# Fitting a minibinder to a DUF86 surface

How do you grip a surface where oily side chains lie among charged ones? Covering nonpolar atoms usually pays, but taking water away from a charge is costly unless a polar partner replaces it. That was the problem posed by this site on a DUF86 domain-containing protein, and the candidate was a 72-residue minibinder.

The target sequence: MSDRDERSLREIVRLCDNGTRLAGRGHEWFVSDELNTPGLAAESIIIKIGENVARLSDETIVANPQVPWSSIKRMRDRLAHHYEATDYDAVWATLSADLPRVRAAIASLLAE

The starting binder: PYYTDDVEISEEELEWIEENPEEYRKERLALIQKKKEELGDPVPNGAIDNKGYDEILDEVDREMAEEFKKSQ

A model of the two together, with the target as the first chain:
């Protein structure tokens, strides 16, 4: 695994941790902001996770078929929608339920 | 592309969406909620690899394309 791939994997873990901290503020906080600041931040996190997966070498992807690479990339495509028509209930579920599982899968590749 | 496996959005509909973003947003979000109420909300345990949610999004975008086509 190259140094570049390792940096991208570490960035994915950091982004997942940021998402979990965001979710730790609670669902009521997440949906209450009139500017949708939590939703926009969450969406940015999800987009950046997908971008870091896209930067990974084919060798890393092929060597680790146990990681749901296509599902992680589609997470961005499922959630990022034009004209603020994004379903932020699904964004919340991604932060609170999906990102811990993505984190575990990616962290397993970084075993020391 | 916007997450649908088999839903094609015409250039005419994309143009309408670009010109009417608030109406599009309200209609899409309302249909998503309606489908969740009709079919059961599959999302609380996550959206990744969620077939039930994928089916809801596909049906919503298909229905919106059909309604747009009727309005032409």
């Amino acid at each position: 695994m190259s140094d570049r791939d390792e940096r991208s994997l570490r960035e994915i873990v950091r982004l997942c941790d940021n998402g979990t901290r965001l979710a730790g503020r609670g669902h009521e906080w997440f949906v209450s902001d009139e500017l949708n600041t939590p939703g926009l931040a969450a969406e940015s996190i999800i987009i950046k996770i997908g971008e870091n997966v896209a930067r990974l070498s084919d060798e890393t992807i092929v060597a680790n078929p146990q990681v749901p690479w296509s599902s992680i990339k589609r997470m961005r495509d499922r959630l990022a929608h034009h004209y603020e028509a994004t379903d932020y209930d699904a964004v919340w579920a991604t932060l609170s339920a999906d990102l811990p599982r993505v984190r575990a899968a990616i962290a397993s590749l970084l075993a020391e | 592309p916007y997450y649908t496996d088999d839903v094609e959005i015409s250039e005419e509909e994309l143009e309408w969406i670009e010109e009417n973003p608030e109406e599009y947003r309200k209609e899409r979000l309302a249909l998503i909620q309606k489908k969740k109420e009709e079919l059961g909300d599959p999302v609380p345990n996550g959206a990744i690899d969620n077939k039930g949610y994928d089916e809801i999004l596909d049906e919503v975008d298909r229905e919106m394309a059909e309604e747009f086509k009727k309005s032409q």

Every structure and outcome here reflects a prediction model's view of the interface, with nothing measured in a lab. Each variant was made from, and compared with, the best design so far, which I'll call the baseline.

## The loop beside the target's Asp98

Introducing N45L into the binder sharply decreased its predicted affinity. Asn45, in the loop before helix 3, had made a backbone hydrogen bond to the target's Arg101, and the variant could not be placed reliably. Perhaps leucine disfavored the loop's shape.

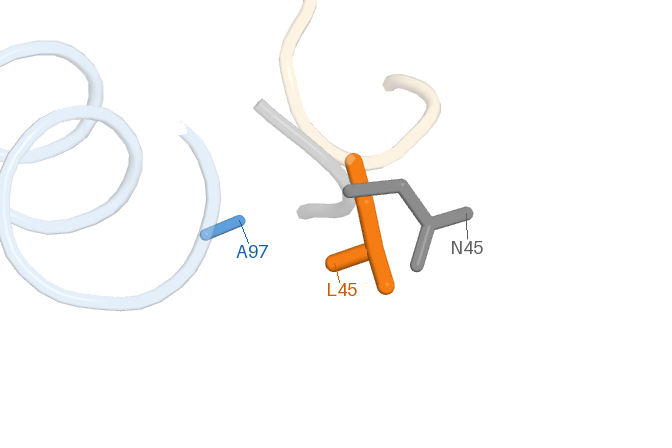
N45L overlaid on the earlier pose near target Ala97, with the old side chain gray, the new one orange and the target blue. Throughout, dashed lines are the polar contacts of just the one model drawn; some don't hold up in repeat predictions, and the text doesn't count them.

The computed affinity of the I48Y variant came out far behind the baseline. In the same loop, Ile48 had rested against the target's Ser71, Ile72 and Asp98, with a backbone hydrogen bond to Asp98. Tyrosine gave no dependable complex, suggesting that its long, polar-tipped ring did not fit.

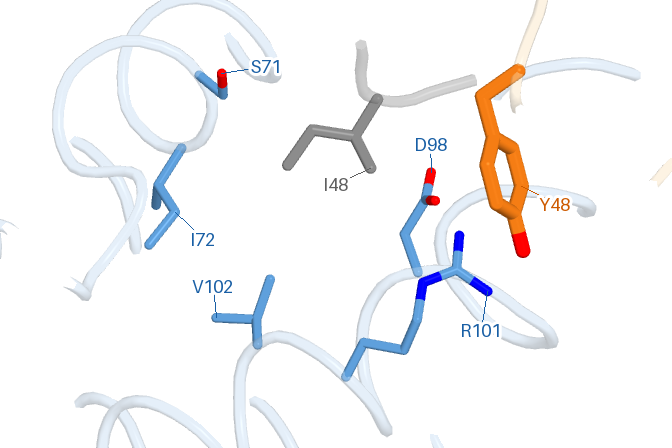
I48Y overlaid on the earlier pose, among target Ser71, Ile72 and Asp98.

I48L was a predicted gain for binding. Leucine kept those contacts and reached the target's Met75, while the binder's Asp49 gained a backbone hydrogen bond to target Ser71. Leucine branches farther from the backbone than isoleucine, which may have let the loop settle better. This became the baseline.

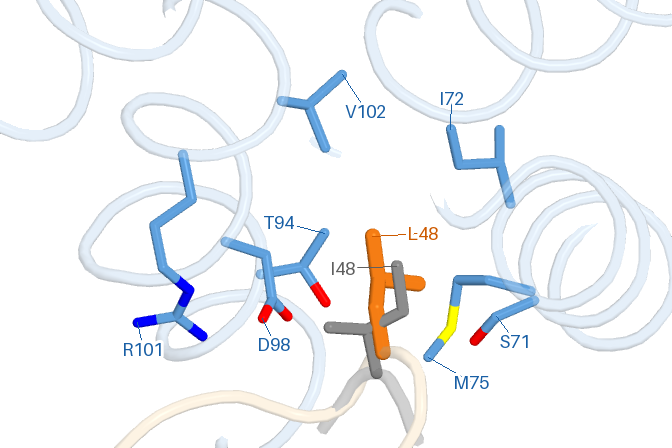
I48L among target Ser71, Ile72, Met75 and Asp98.

## Along the target's acidic stretch

D61H registered as probably neutral for predicted affinity. Asp61, on binder helix 3, had sat near the like-charged target Glu84, whereas histidine made no lasting contact. Removing that apparent repulsion brought no clear benefit, and the mutation was not kept.

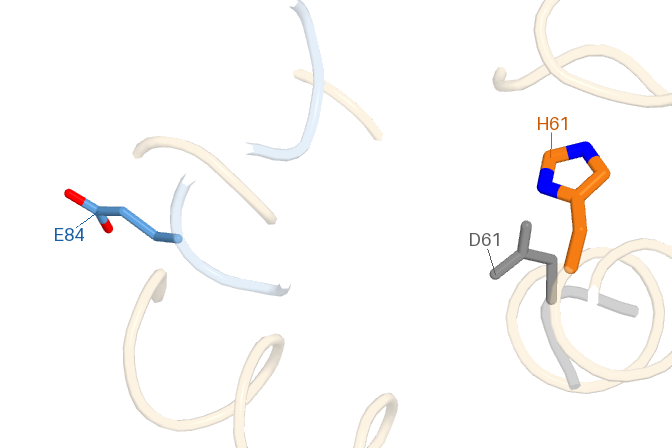
D61H near target Glu84.

Variant V43W behaved as a badly compromised binder in the model. The binder's loop residue Val43 had touched target Ala90, and tryptophan added Asp89 and Ala93. But the bond from binder Asp49 to target Ser71 disappeared, so the bulky ring may have won its contacts by displacing the loop.

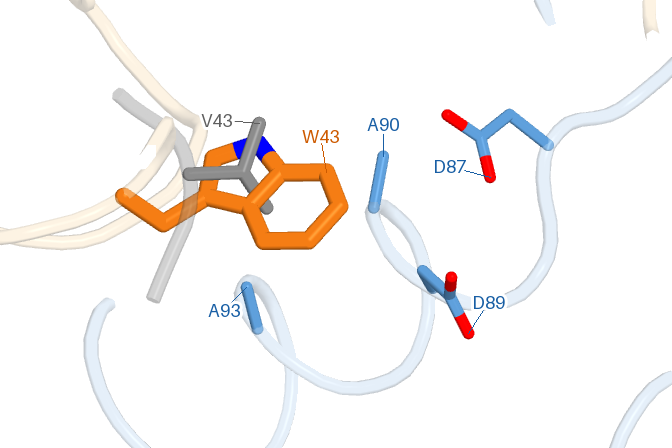
V43W beside target Asp89, Ala90 and Ala93.

With I32L+D61A applied, predicted binding was enhanced. Leu32, on binder helix 2, still leaned on target Asp87, and Ala61 removed the charge near target Glu84. Binder Val43 shifted from target Ala90 to Ala93, while binder Arg28 lost its hydrogen bond to the backbone of target Ala85. Neither mutation was tried alone, so I can't assign the credit. Both were carried forward.

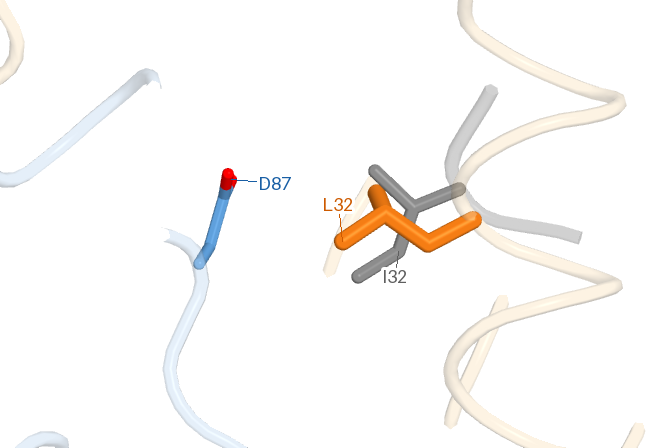
I32L beside target Asp87.

## The binder's N-terminal segment and central loop

Introducing D5F greatly decreased the modelled affinity. Asp5, in the binder's N-terminal loop, had no stable partner, yet the variant lost any convincing placement. The contacts did not explain why.

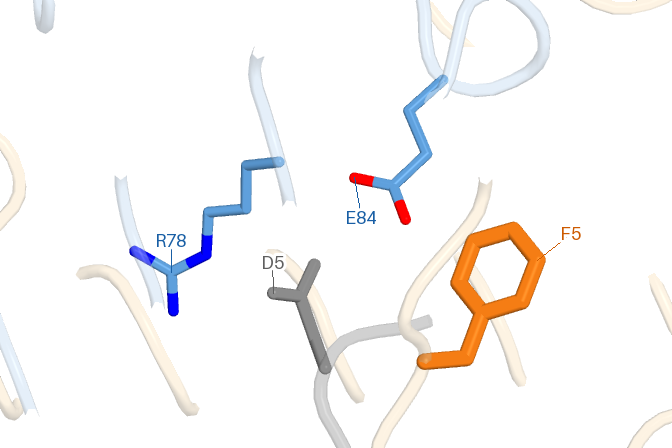
D5F overlaid on the earlier pose, near target Arg78 and Glu84.

The predicted affinity of R25F+A47L fell far behind the baseline. Arg25, on binder helix 2, had touched target Ala85; the binder's loop residue Ala47 had touched target Ala90 and made a backbone hydrogen bond to Asp98. No reliable complex remained, and either mutation could have been responsible.

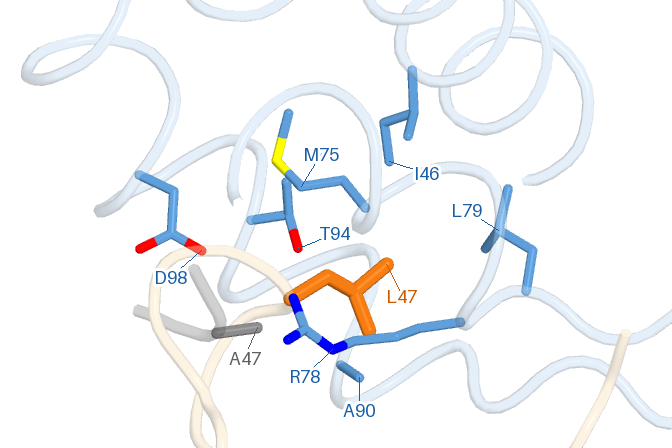
A47L with target Met75, Ala90, Thr94 and Asp98.

G46K was a large loss for predicted binding. The binder's Gly46 had only grazed target Ala93, Ala97 and Asp98, and with lysine the docking became uncertain. Glycine permits tight turns and close approaches, either of which this loop may have needed.

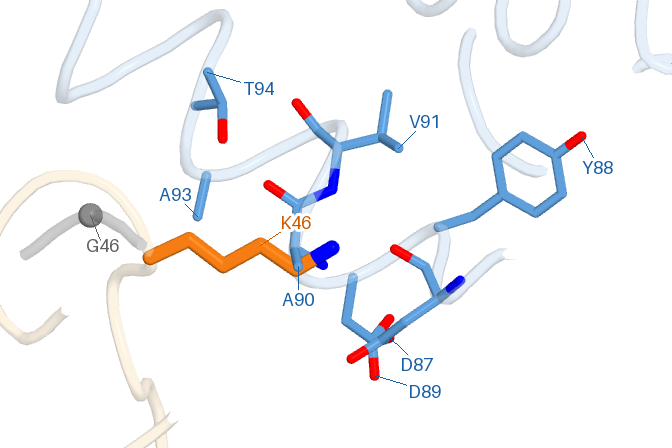
G46K overlaid on the earlier pose, near target Asp89, Ala90 and Ala93.

T4F registered as a predicted affinity gain. The binder's Thr4 had lacked a steady partner, but phenylalanine lay against target Tyr83 and Glu84. Leu14 and Glu18 of binder helix 1 also closed onto Tyr83, and binder Asp5 met target Arg74, although binder Arg28 lost a salt bridge to Glu84. The new ring plausibly completed a cluster around the tyrosine. This became the baseline.

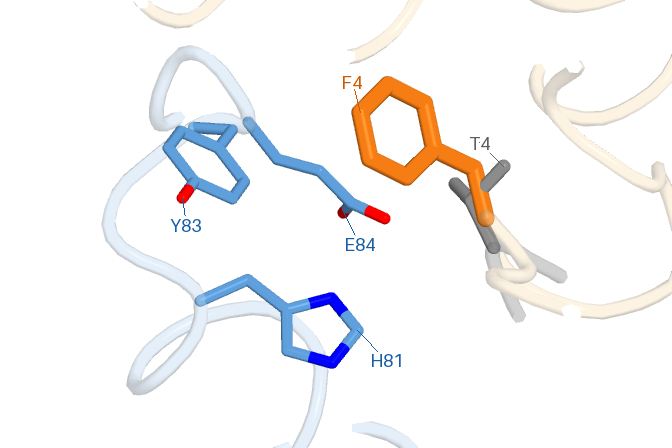
T4F beside target His81, Tyr83 and Glu84.

Variant V43E+L48Y behaved as a far poorer binder in the prediction. Binder Val43 had touched target Ala93, and binder Leu48 had occupied the patch around target Ile72 and Met75. No trustworthy arrangement emerged. Tyrosine at 48 had already failed alone, though a new acid near target Asp89 may also have hurt.

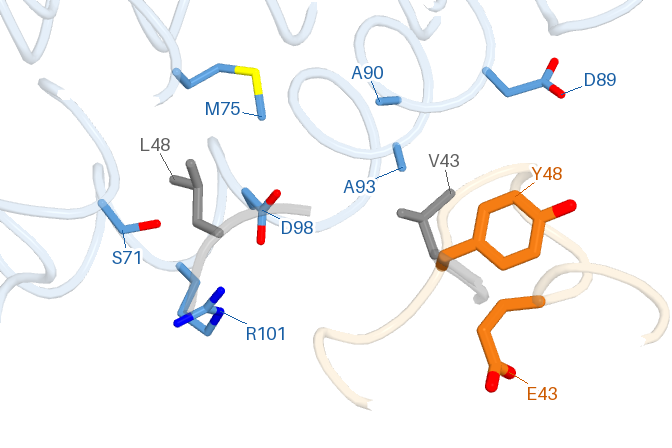
V43E+L48Y overlaid on the earlier pose, with target Met75, Asp89, Ala93 and Asp98.

With F4K applied, predicted binding was reduced. The binder's Lys4 formed a salt bridge with target Glu84, but target Tyr83 lost its packing against binder positions 4, 14 and 18. An ion pair apparently could not repay the loss of that cluster.

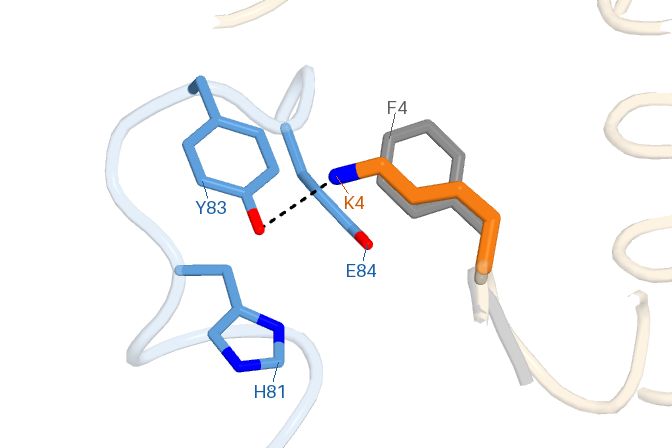
F4K beside target His81, Tyr83 and Glu84.

Introducing F4N decreased the expected affinity. Asparagine gave up target Tyr83 and only brushed Glu84, and binder Asp5 lost its salt bridge to target Arg78. A small polar side chain seemed a poor substitute for the ring.

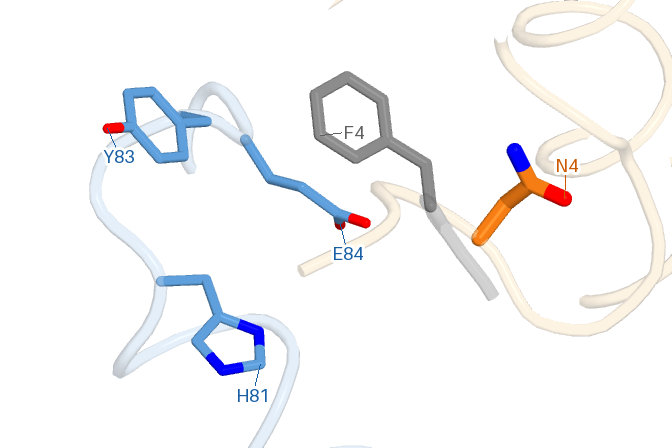
F4N beside target His81, Tyr83 and Glu84.

The computed affinity of N45G came out behind the baseline. Both asparagine and glycine at this binder position merely skimmed target Ala97 and Asp98, so direct contacts offered little explanation. Since leucine had also fared badly, asparagine may have helped shape the loop.

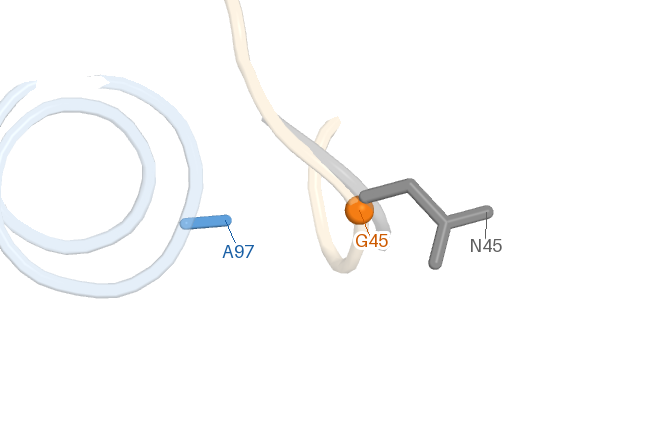
N45G near target Ala97.

## Helix 1 and the target's Tyr83

L14F was a predicted loss for binding. The binder's Leu14 had touched target Tyr83, but phenylalanine found no steady partner, and binder Asp5 lost its hold on target Arg74 and Arg78. The ring's particular shape may have unsettled the neighboring segment.

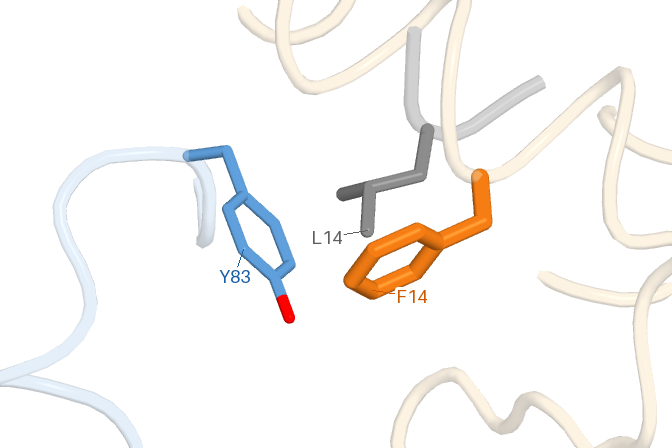
L14F near target Tyr83.

L14W registered as probably making no difference to modelled affinity. Tryptophan kept the contact with target Tyr83, which gained binder Pro21 as a neighbor but lost binder Phe4. That looked like an even trade, and it argued against size alone being the trouble at position 14. The baseline kept leucine.

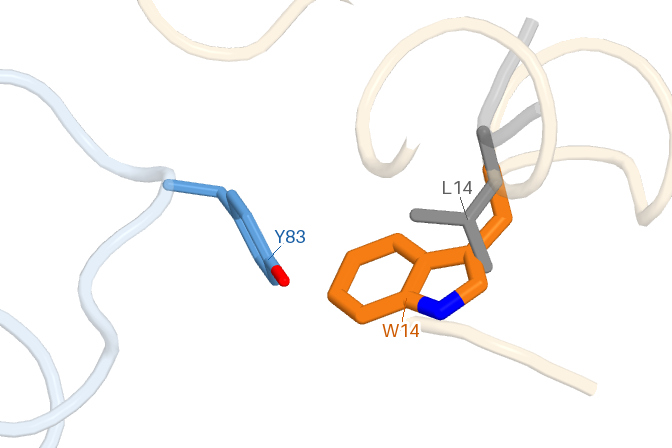
L14W near target Tyr83.

## The patches around target Met75 and His81

Variant L48I, a reversion, behaved as a weaker binder in the model. Isoleucine retained leucine's partners, including target Met75, and added Pro68 and Thr94, but the bond from binder Asp49 to target Ser71 vanished. In both directions, then, leucine's advantage tracked that backbone bond, which suggests loop geometry mattered more than reaching Met75.

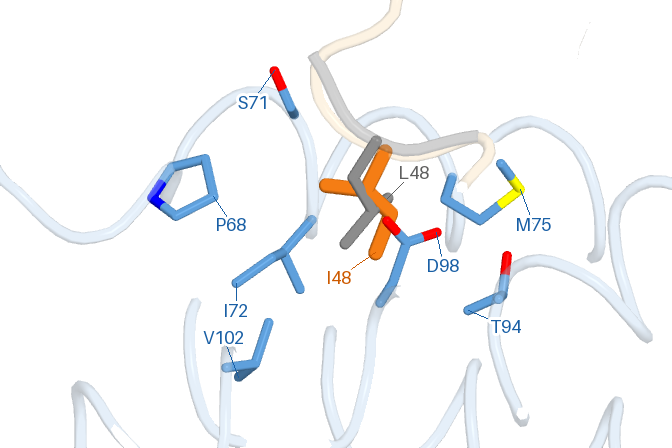
L48I among target Pro68, Ser71, Met75 and Thr94.

With K36R+L48Y applied, predicted binding was severely reduced. Lys36, on binder helix 2, had formed salt bridges with target Asp87 and Asp89, and binder Leu48 had nestled by target Ile72 and Met75. Like every variant with Tyr48, this one could not be docked with confidence, so the arginine's own effect remained unknown.

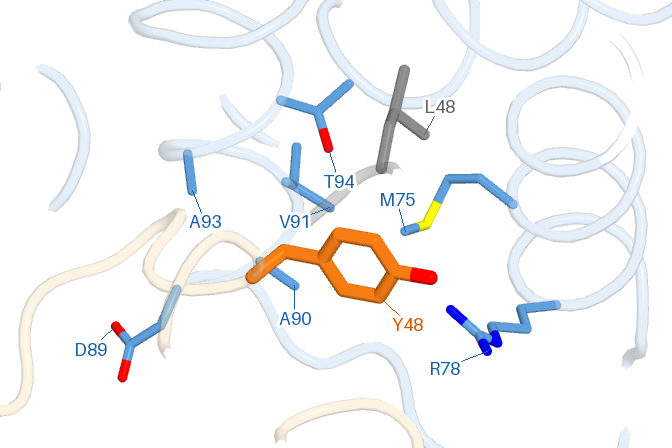
L48Y overlaid on the earlier pose, with target Met75, Arg78, Ala90 and Thr94.

Introducing Y3N steeply decreased the predicted affinity. The binder's Tyr3 had made only glancing contact with target His81, and asparagine held none. Packing was also lost between binder Asp5 and target Arg74, and between binder Leu14 and target Tyr83. The tyrosine may have supported the N-terminal segment indirectly.

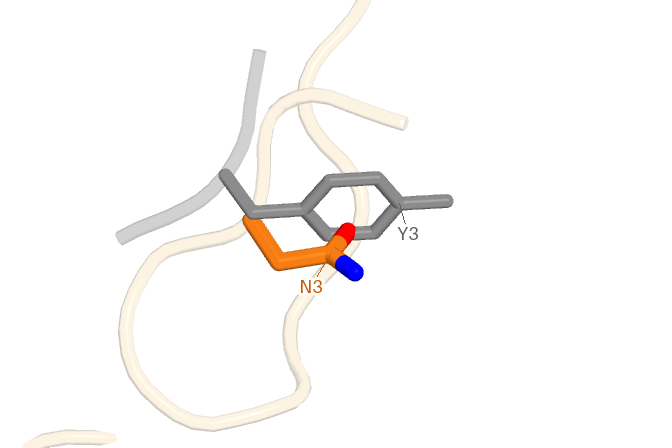
Y3N, with no target residue close enough to be drawn.

## The whole interface

The best design was T4F+I32L+I48L+D61A, with a confidently modelled interface and predicted binding far better than the start.

Its sequence: PYYFDDVEISEEELEWIEENPEEYRKERLALLQKKKEELGDPVPNGALDNKGYDEILDEVAREMAEEFKKSQ

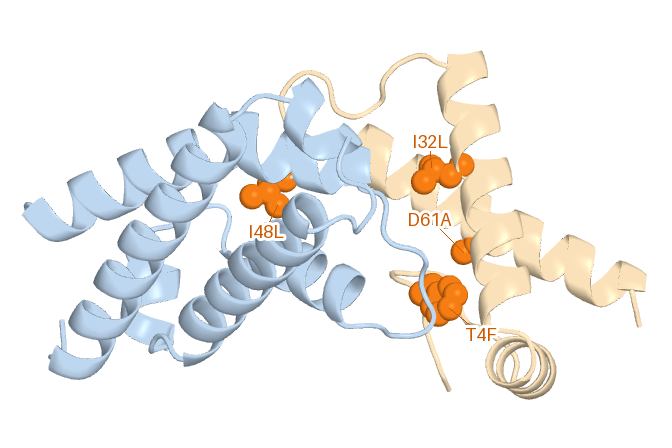
The final complex, with the target pale blue, the binder pale orange and the side chains that differ from the start as orange spheres.

So what did this target want? The predictions favored leucine at binder position 48, against target Ser71, Ile72 and Met75, in a loop whose backbone bonded to target Asp98 and Ser71. They also favored phenylalanine at position 4, joining binder Leu14, Ile17 and Glu18 around target Tyr83.

Around those patches, the preferred model matched charge with charge. Binder Lys36 met target Asp87 and Asp89, binder Asp5 and Asp54 met target Arg78, and binder Asp6 met target Arg74, though most of these pairings were never tested singly. The binder's Leu32 and Ala61 were favored together.

The predictions argued against tyrosine at binder position 48, tryptophan at 43, phenylalanine at 5 or 14, and polar residues at 4. They also favored keeping the binder's Tyr3, Asn45 and Gly46, which hardly touched the target but were costly to replace.